# Reshaping an antibody Fv against a bacterial PadR domain

Target, a bacterial PadR N-terminal domain-containing transcription regulator: MKRLRKPSPQAVSLFAALVLSPSEWRHGYDLSRETGLSSGTLYPLLARWKSAGFLDAEWRASAEAGRPPRQVYRLTAEGLAAARAATRARLPTTTFKEVTA

Starting Fv: VH: EVQLVESGGGVVQPGRSLRLSCAASGFTFSSYDMHWVRQAPGKGLEWVAVIFYDGSFKYYADSVKGRFTISRDNSKSTLYLQMNNLRAEDTAVYYCARLPPSSDVLFVTEDLVRAYWGQGTLVTVSS VL: QSVLTQPPSVSAAPGQKVTISCSGSSSNIGDYDVSWYQQLPGTAPKLLIYDDDERPSGIPDRFSGSKSGTSATLGITGLQTGDEADYYCGTREGNGLSPVFGGGTKLTVL

Folding the sequences together gives this model.
Amino acid sequence: MKRLRKPSPQAVSLFAALVLSPSEWRHGYDLSRETGLSSGTLYPLLARWKSAGFLDAEWRASAEAGRPPRQVYRLTAEGLAAARAATRARLPTTTFKEVTA
Amino acid sequence: EVQLVESGGGVVQPGRSLRLSCAASGFTFSSYDMHWVRQAPGKGLEWVAVIFYDGSFKYYADSVKGRFTISRDNSKSTLYLQMNNLRAEDTAVYYCARLPPSSDVLFVTEDLVRAYWGQGTLVTVSS
Amino acid sequence: QSVLTQPPSVSAAPGQKVTISCSGSSSNIGDYDVSWYQQLPGTAPKLLIYDDDERPSGIPDRFSGSKSGTSATLGITGLQTGDEADYYCGTREGNGLSPVFGGGTKLTVL
């Protein structure tokens, strides 16, 4: 039986940013700028949530030749449900929803 | 039952190297981040290093950066600590540990949040 | 010096209650879950409390944890002589990946 833990403010901030545009693919550096999270905080969170099935990730080629490709991220259906449970959403009619297993 | 068994400790002179091993059993080793934590004689606990379950990220305490390397072999359920350029202040009992996951792991079972520590292996850095 | 501050020692008689404090900052206790560990003499640490106030199965309910702001507290009621040990608080710092421990508190049961 799974239970929901109290997420860190960093986790809440990242989920909030992703929930605003759930179908949009997002670069890590844009998420870093929007959330204020450093790369040392952001990328381990992204890796964990991808492994948990909350994110899809794809590699995108750099527009400039010779630069490495970069990952973009998007919430899965499971990720969107987890994000709403983990944040006290500020949507006009939304209340906090519990996620249970 | 879960067991963590450290080995490789001993007495060495300053500047030398040691490699510690930790044999894990009783749980799916490849699913868990693993830590080294040390305790100098008569002192408190000091975290040393962590390696992610798949080896993708490694982090170190400032006191050991550049000298120690954490690694794992998931096929052998074994955690390692390579300790180079040892100093007197590295003298401690070294514990292999599975710690409760960070809060970024949002959904947990009772088993996932359990902690396990080995009995430790003593490293003495002395002339 | 530890970034988490615990009293060096506490003592009480069998049957009494003690509390052990752990003071940190917004970047550790404020942001991340607190765990408590018991270390009996000559043994490895043992988890008592995780996620601020949760007990693993097998830990008696006379051990309790709480957190307020940037401070955490371990409570032990019904003290027994077998509770003589060192007690450590632990949490995460910064990016949530680096554990940090308090300096430890020696409990003496008189």

Numbering is sequential along each chain. Antibody residues are marked VH or VL, and unmarked ones belong to the target. All structures and outcomes here were computed, so they are predictions of binding, not measurements.

The site combined a basic N-terminal segment, including K2, R3 and R5, with a helical face bearing P44, A47, R48 and S51. CDR-H3 ran along the segment, CDR-H2 covered the helix, and VL lined the rim. Each design was compared with its parent, the best design up to that point.

## CDR-H3 and its neighbours

The first design was VH V108Q + VL D31F, and its predicted effect was strongly negative. In the parent, VH V108 had paired backbones with R3 and packed against R3 and R5, while VL D31 lay on P9 and hydrogen-bonded to Q10. Glutamine favors an extended backbone less than valine, and phenylalanine cannot replace that hydrogen bond. Either could have mattered, but the new complex could not be modelled reliably.

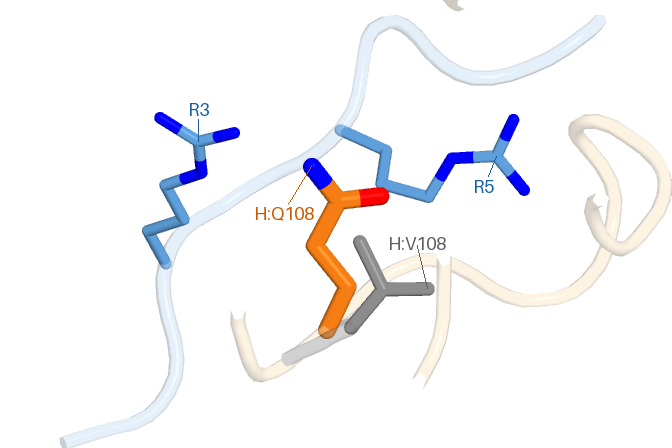
VH V108Q beside R3 and R5, with the old side chain gray, the new one orange and target residues blue. Dashes in these pictures mark polar contacts in a single prediction; the description keeps to bonds found in a majority of the models.

VH S103N had an essentially neutral predicted effect. The serine had only grazed R5 through S8, whereas asparagine hydrogen-bonded to the K6 backbone and rested on P7 and S8. Elsewhere VH T109 met K2, but VL D31 lost its bond to Q10. The gains and the loss may have cancelled, and the parent stayed.

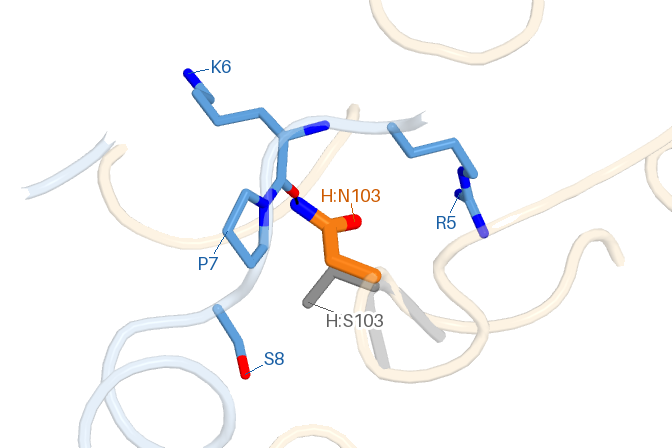
VH S103N with R5, K6, P7 and S8.

VH V105I was expected to hurt. The valine had bonded to R5 through its backbone while packing on R48, linking the two halves of the site. No dependable structure emerged for isoleucine, so it is only an inference that the extra carbon crowded this junction.

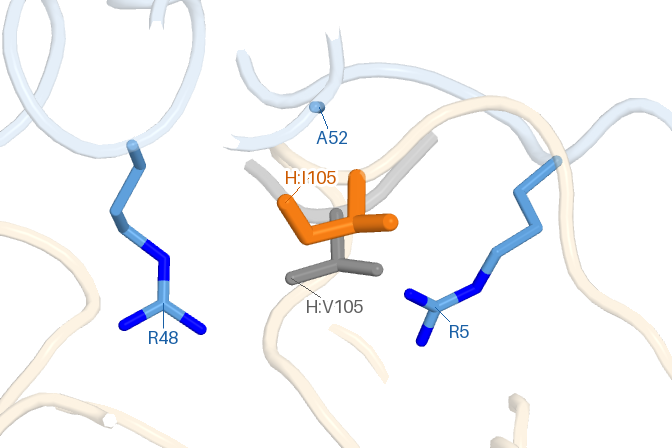
VH V105I among R5, R48 and A52.

For VH D104L + VL N95S, the predicted effect was sharply negative. VH D104 had lain against L45 with its backbone bonded to W49, and VL N95 had rested on T41. The changes removed a negative charge near R48 and shortened a contacting side chain, but the uncertain structure left the cause open.

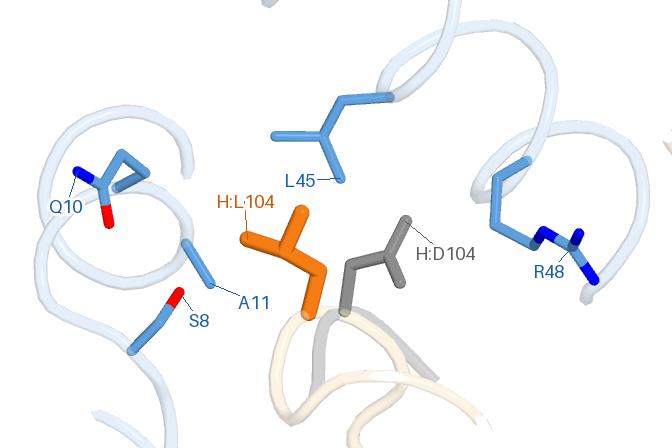
VH D104L with S8, Q10, A11, L45 and R48.

VH F57S + VH S103P was expected to hurt binding. The ring of VH F57 had covered P44 and A47, a nonpolar patch that serine is poorly suited to fill, while VH S103 had made little contact. Lost packing was a plausible cause, though no trustworthy model of the complex supported it.

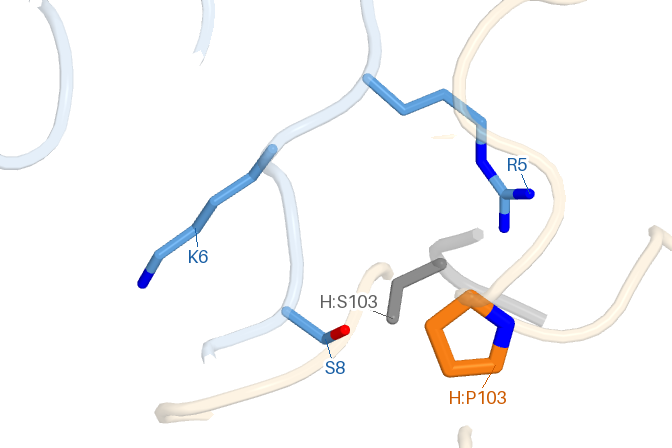
VH S103P near R5, K6 and S8.

VH S103P + VH E110D was expected to help greatly. The proline settled on S8, and VH D110 brushed R3, where the glutamate had made no lasting contact. VH D104 gained packing on R48, VH L106 reached W49, and VL D31 exchanged its Q10 bond for a salt bridge with R90. VL D51 lost its salt bridge with R5, and VL E54 left R3.

Proline restricts the backbone and may have steadied the loop, although the credit belonged to the pair. Its presence here also cast suspicion on VH F57S in the previous design. This became the parent.

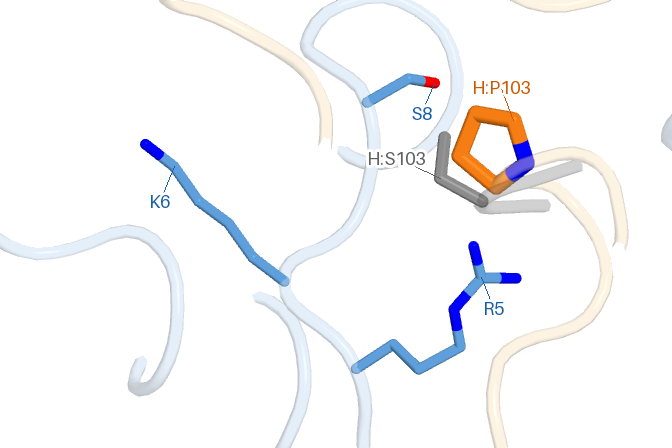
VH S103P alongside R5, K6 and S8.

## CDR-H2 and the helical face

The predicted effect of VH F57W + VH D110E was negative. VH F57 had spanned Y43, P44 and A47, but tryptophan kept only P44. The restored glutamate no longer approached R3, and both VH P103 and VL Y32 came away from S8. The larger ring seemed a poorer fit, though the reversal at VH 110 may have contributed.

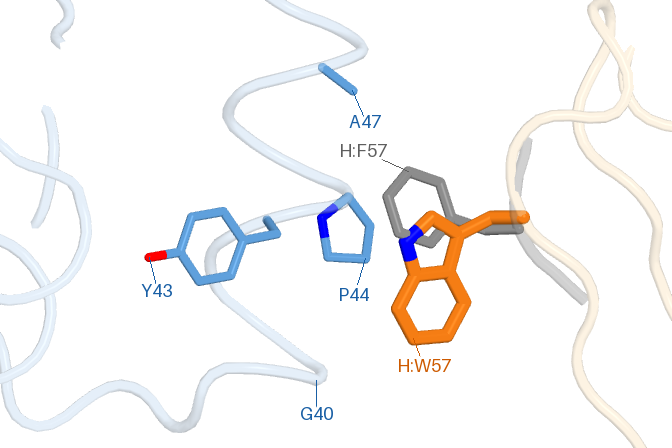
VH F57W with G40, Y43, P44 and A47.

With VH Y53W + VL Y50N, the predicted effect was positive. Like tyrosine, the tryptophan packed on R48 and hydrogen-bonded to S51. The framework residue VL Y50 had just skimmed R3, and asparagine made no steady contact. A broader ring can suit an arginine neighbour, but such similar contacts did not explain the gain. Both changes were carried forward.

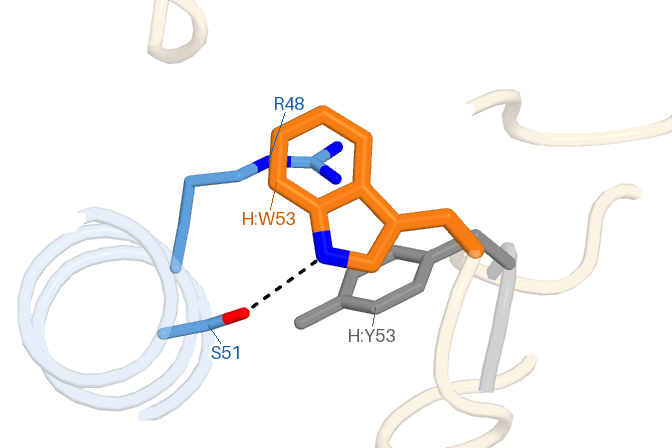
VH Y53W beside R48 and S51.

VH F52L was expected to hurt badly. Phenylalanine had packed against both P44 and R48, while leucine held only P44, and VH W53 lost its hydrogen bond to S51. New contacts, including a salt bridge from VL E54 to R3, did not compensate. Since this change stood alone, it suggested that R48 needed a flat aromatic face here.

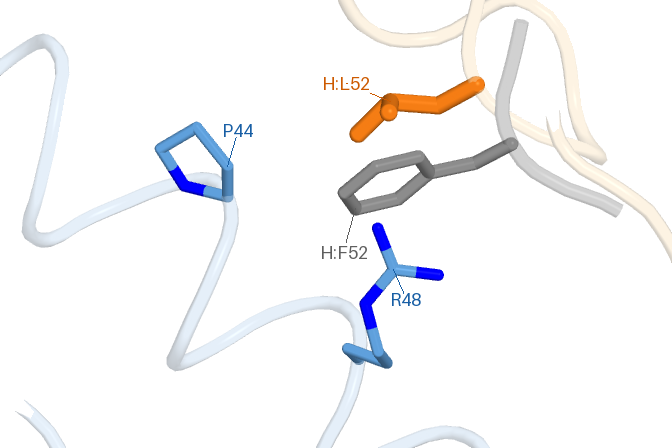
VH F52L with P44 and R48.

VH D104Y + VL G94E had a large negative predicted effect. Tyrosine kept the packing on L45 and R48 and added Q10, but gave up the aspartate's salt bridge with R48. VL G94 had been at the edge of Q10, and the glutamate's backbone bonded to T41. Meanwhile VH F52 and VH F57 slid off P44, and VH W53 left R48. The added bulk may have displaced CDR-H2, a reminder that local gains can cost contacts elsewhere.

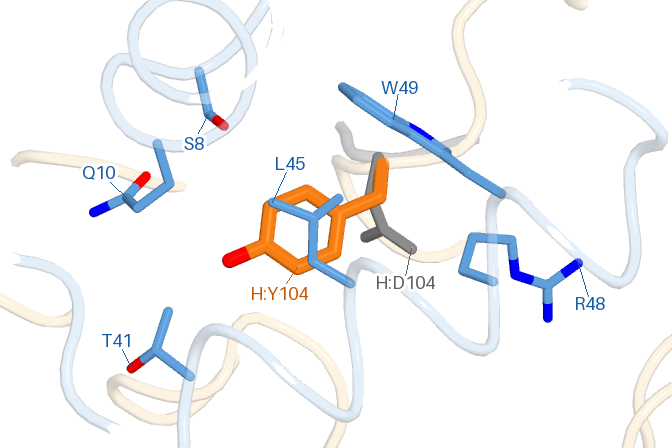
VH D104Y among S8, Q10, T41, L45, R48 and W49.

VH F52L + VH D54L was also expected to hurt severely. VH L52 again missed R48, and VH L54 lost the aspartate's faint contact with S51. The hydrogen bonds from VH W53 to S51 and VH S102 to R48 disappeared. VH F52L alone had already been very unfavorable, so this showed only that VH D54L did not rescue it.

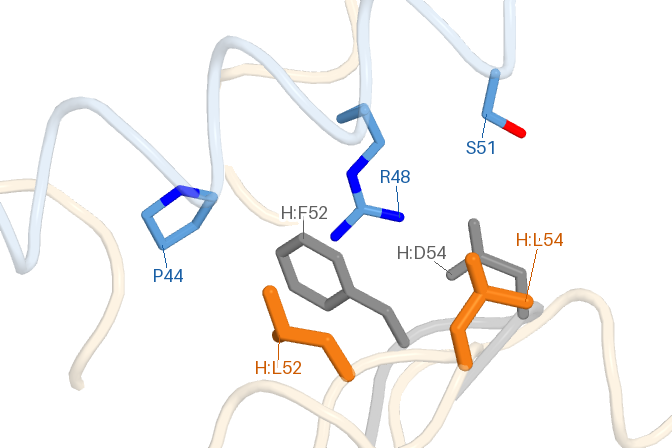
VH F52L and VH D54L near P44, R48 and S51.

## The VL rim and the length of CDR-H3

For VL G30A + VL L97I, the predicted effect was negative. VL A30 made a new backbone hydrogen bond to K6, but VL I97 only grazed G40, where leucine had packed on P44. Further bonds to Q10 and a salt bridge to R3 formed elsewhere. Uncovering P44 may have outweighed them, although replacing a flexible glycine could also have had a cost.

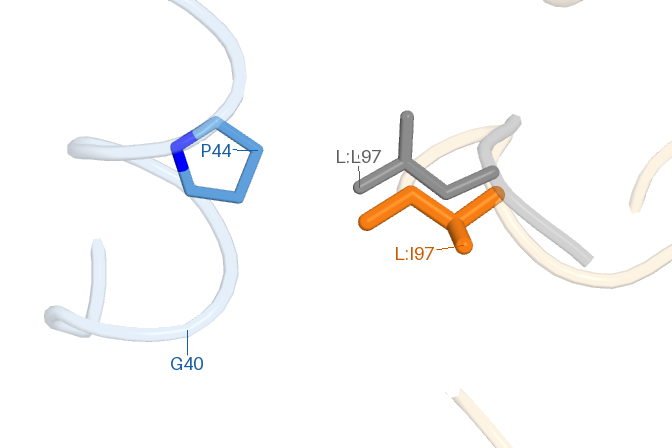
VL L97I with G40 and P44.

VH L112E was expected to help. The leucine had no stable target contact, whereas glutamate formed a salt bridge with K2. VH D110 also paired with R3, VH D104 bonded to S8, and VL Y32 packed on P9. Some contacts with R48 and the VH W53 bond to S51 were lost. An added acid plausibly complemented the basic N-terminus, and this design became the parent.

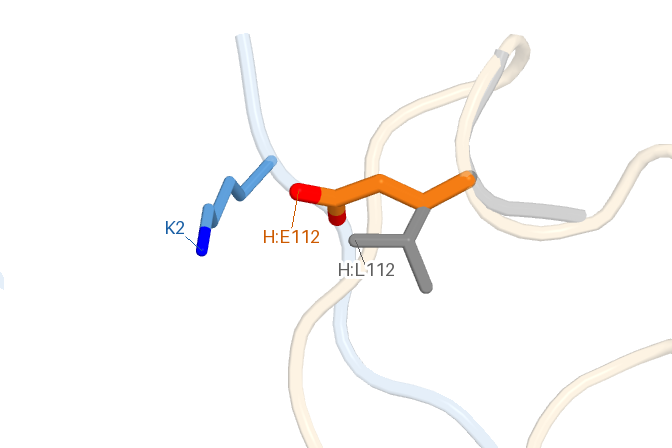
VH L112E beside K2.

VH T109L was expected to make little difference. Threonine had packed on K2, and leucine extended that contact to M1. However, the salt bridge from VH E112 to K2 vanished, as did VL Y32 packing on P9. This looked like an even trade, and the parent was kept.

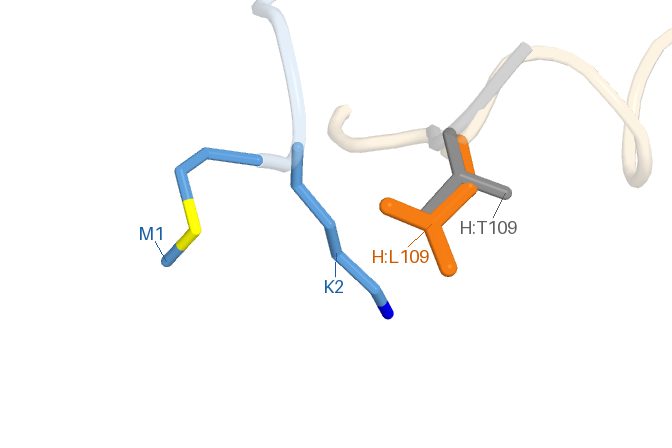
VH T109L with M1 and K2.

The predicted effect of VH D33E + VH S102W was strongly negative. VH D33, in CDR-H1, had formed a salt bridge with R48, which glutamate failed to keep despite its equal charge. VH W102 retained the backbone bond to R5 and pressed against P44, L45 and R48. VH F52 lost R48, VH W53 lost S51, and VH D104 lost its bond to W49. The new ring may have intruded on an occupied pocket, but the missing salt bridge was an equally credible cause.

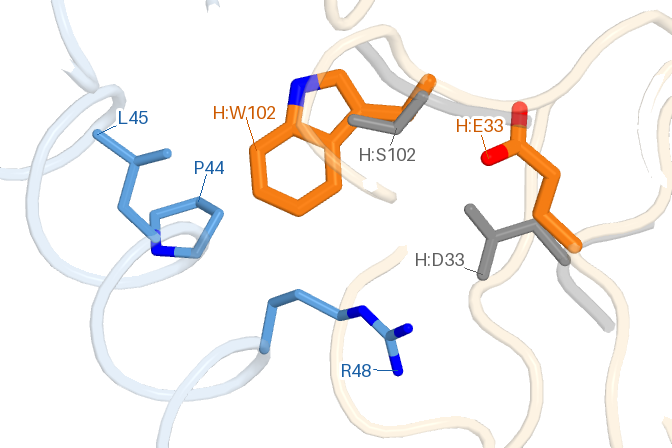
VH S102W and VH D33E around P44, L45 and R48.

VH V105L + VL Y32R was expected to hurt. Leucine still packed on R48 but lost the backbone bond to R5. Arginine kept the tyrosine's bond to Q10 and added one to S8, while giving up P9. Contacts with A47, W49 and R3 were lost elsewhere. Together with VH V105I, this suggested limited room at VH 105, though extra positive charge near a basic target may also have been unfavorable.

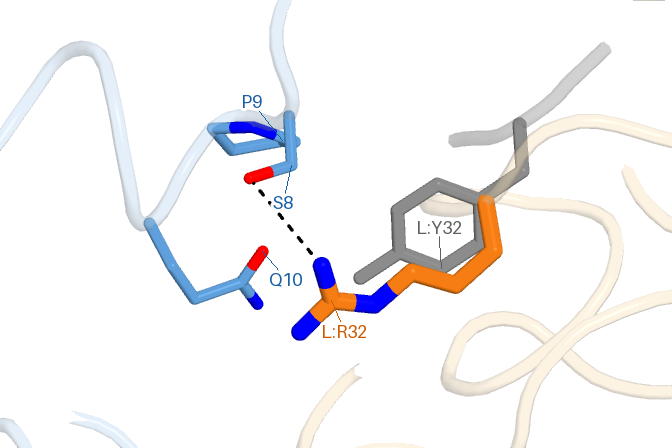
VL Y32R with S8, P9 and Q10.

## The assembled interface

The best design carried VH Y53W + VH S103P + VH E110D + VH L112E + VL Y50N. Its interface was modelled with confidence, and it was predicted to bind far better than the starting Fv.

Its sequence: VH: EVQLVESGGGVVQPGRSLRLSCAASGFTFSSYDMHWVRQAPGKGLEWVAVIFWDGSFKYYADSVKGRFTISRDNSKSTLYLQMNNLRAEDTAVYYCARLPPSPDVLFVTDDEVRAYWGQGTLVTVSS VL: QSVLTQPPSVSAAPGQKVTISCSGSSSNIGDYDVSWYQQLPGTAPKLLINDDDERPSGIPDRFSGSKSGTSATLGITGLQTGDEADYYCGTREGNGLSPVFGGGTKLTVL

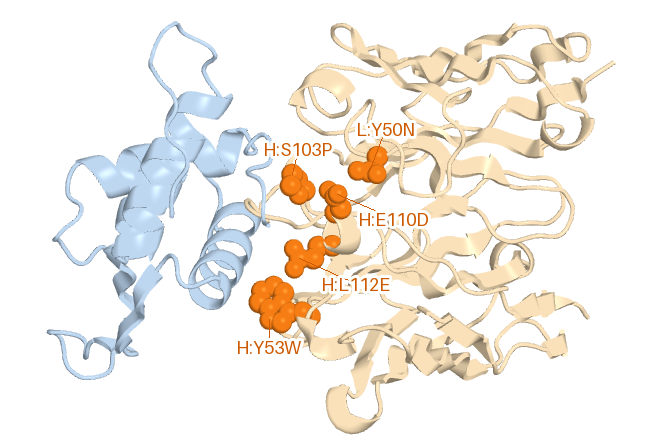
The whole complex, with the target pale blue, the Fv pale orange and side chains that differ from the start as orange spheres.

## What this target wants

The predictions favored a CDR-H3 whose backbone hydrogen-bonded to R3 and R5, with compact VH V105 against R48. Hydrophobic VH L106 lay on P7, F15 and W49, and VH F107 on L4, F54 and A82, though neither was varied. The favored loop also had proline at VH 103 and acids facing the basic N-terminus: VH E112 at K2 and VH D110 at R3, joined there by VL D51.

On the helical face, they favored aromatic rings at VH 52, 53 and 57, leucine at VL 97 over P44, and short acids at VH 33 and 104. At the rim, the best design retained VL D31 opposite R90, VL Y32 at P9 and Q10, and VL N95 at T41.

The clearest things to avoid were leucine in place of the VH F52 ring and a larger side chain at VH 105. Bulk at VH 102 or 104 and a resized VH 57 were also disfavored, but only in paired changes. Extra contacts from VH N103 or VH L109 brought no predicted benefit, so a new contact was best judged alongside whatever it displaced.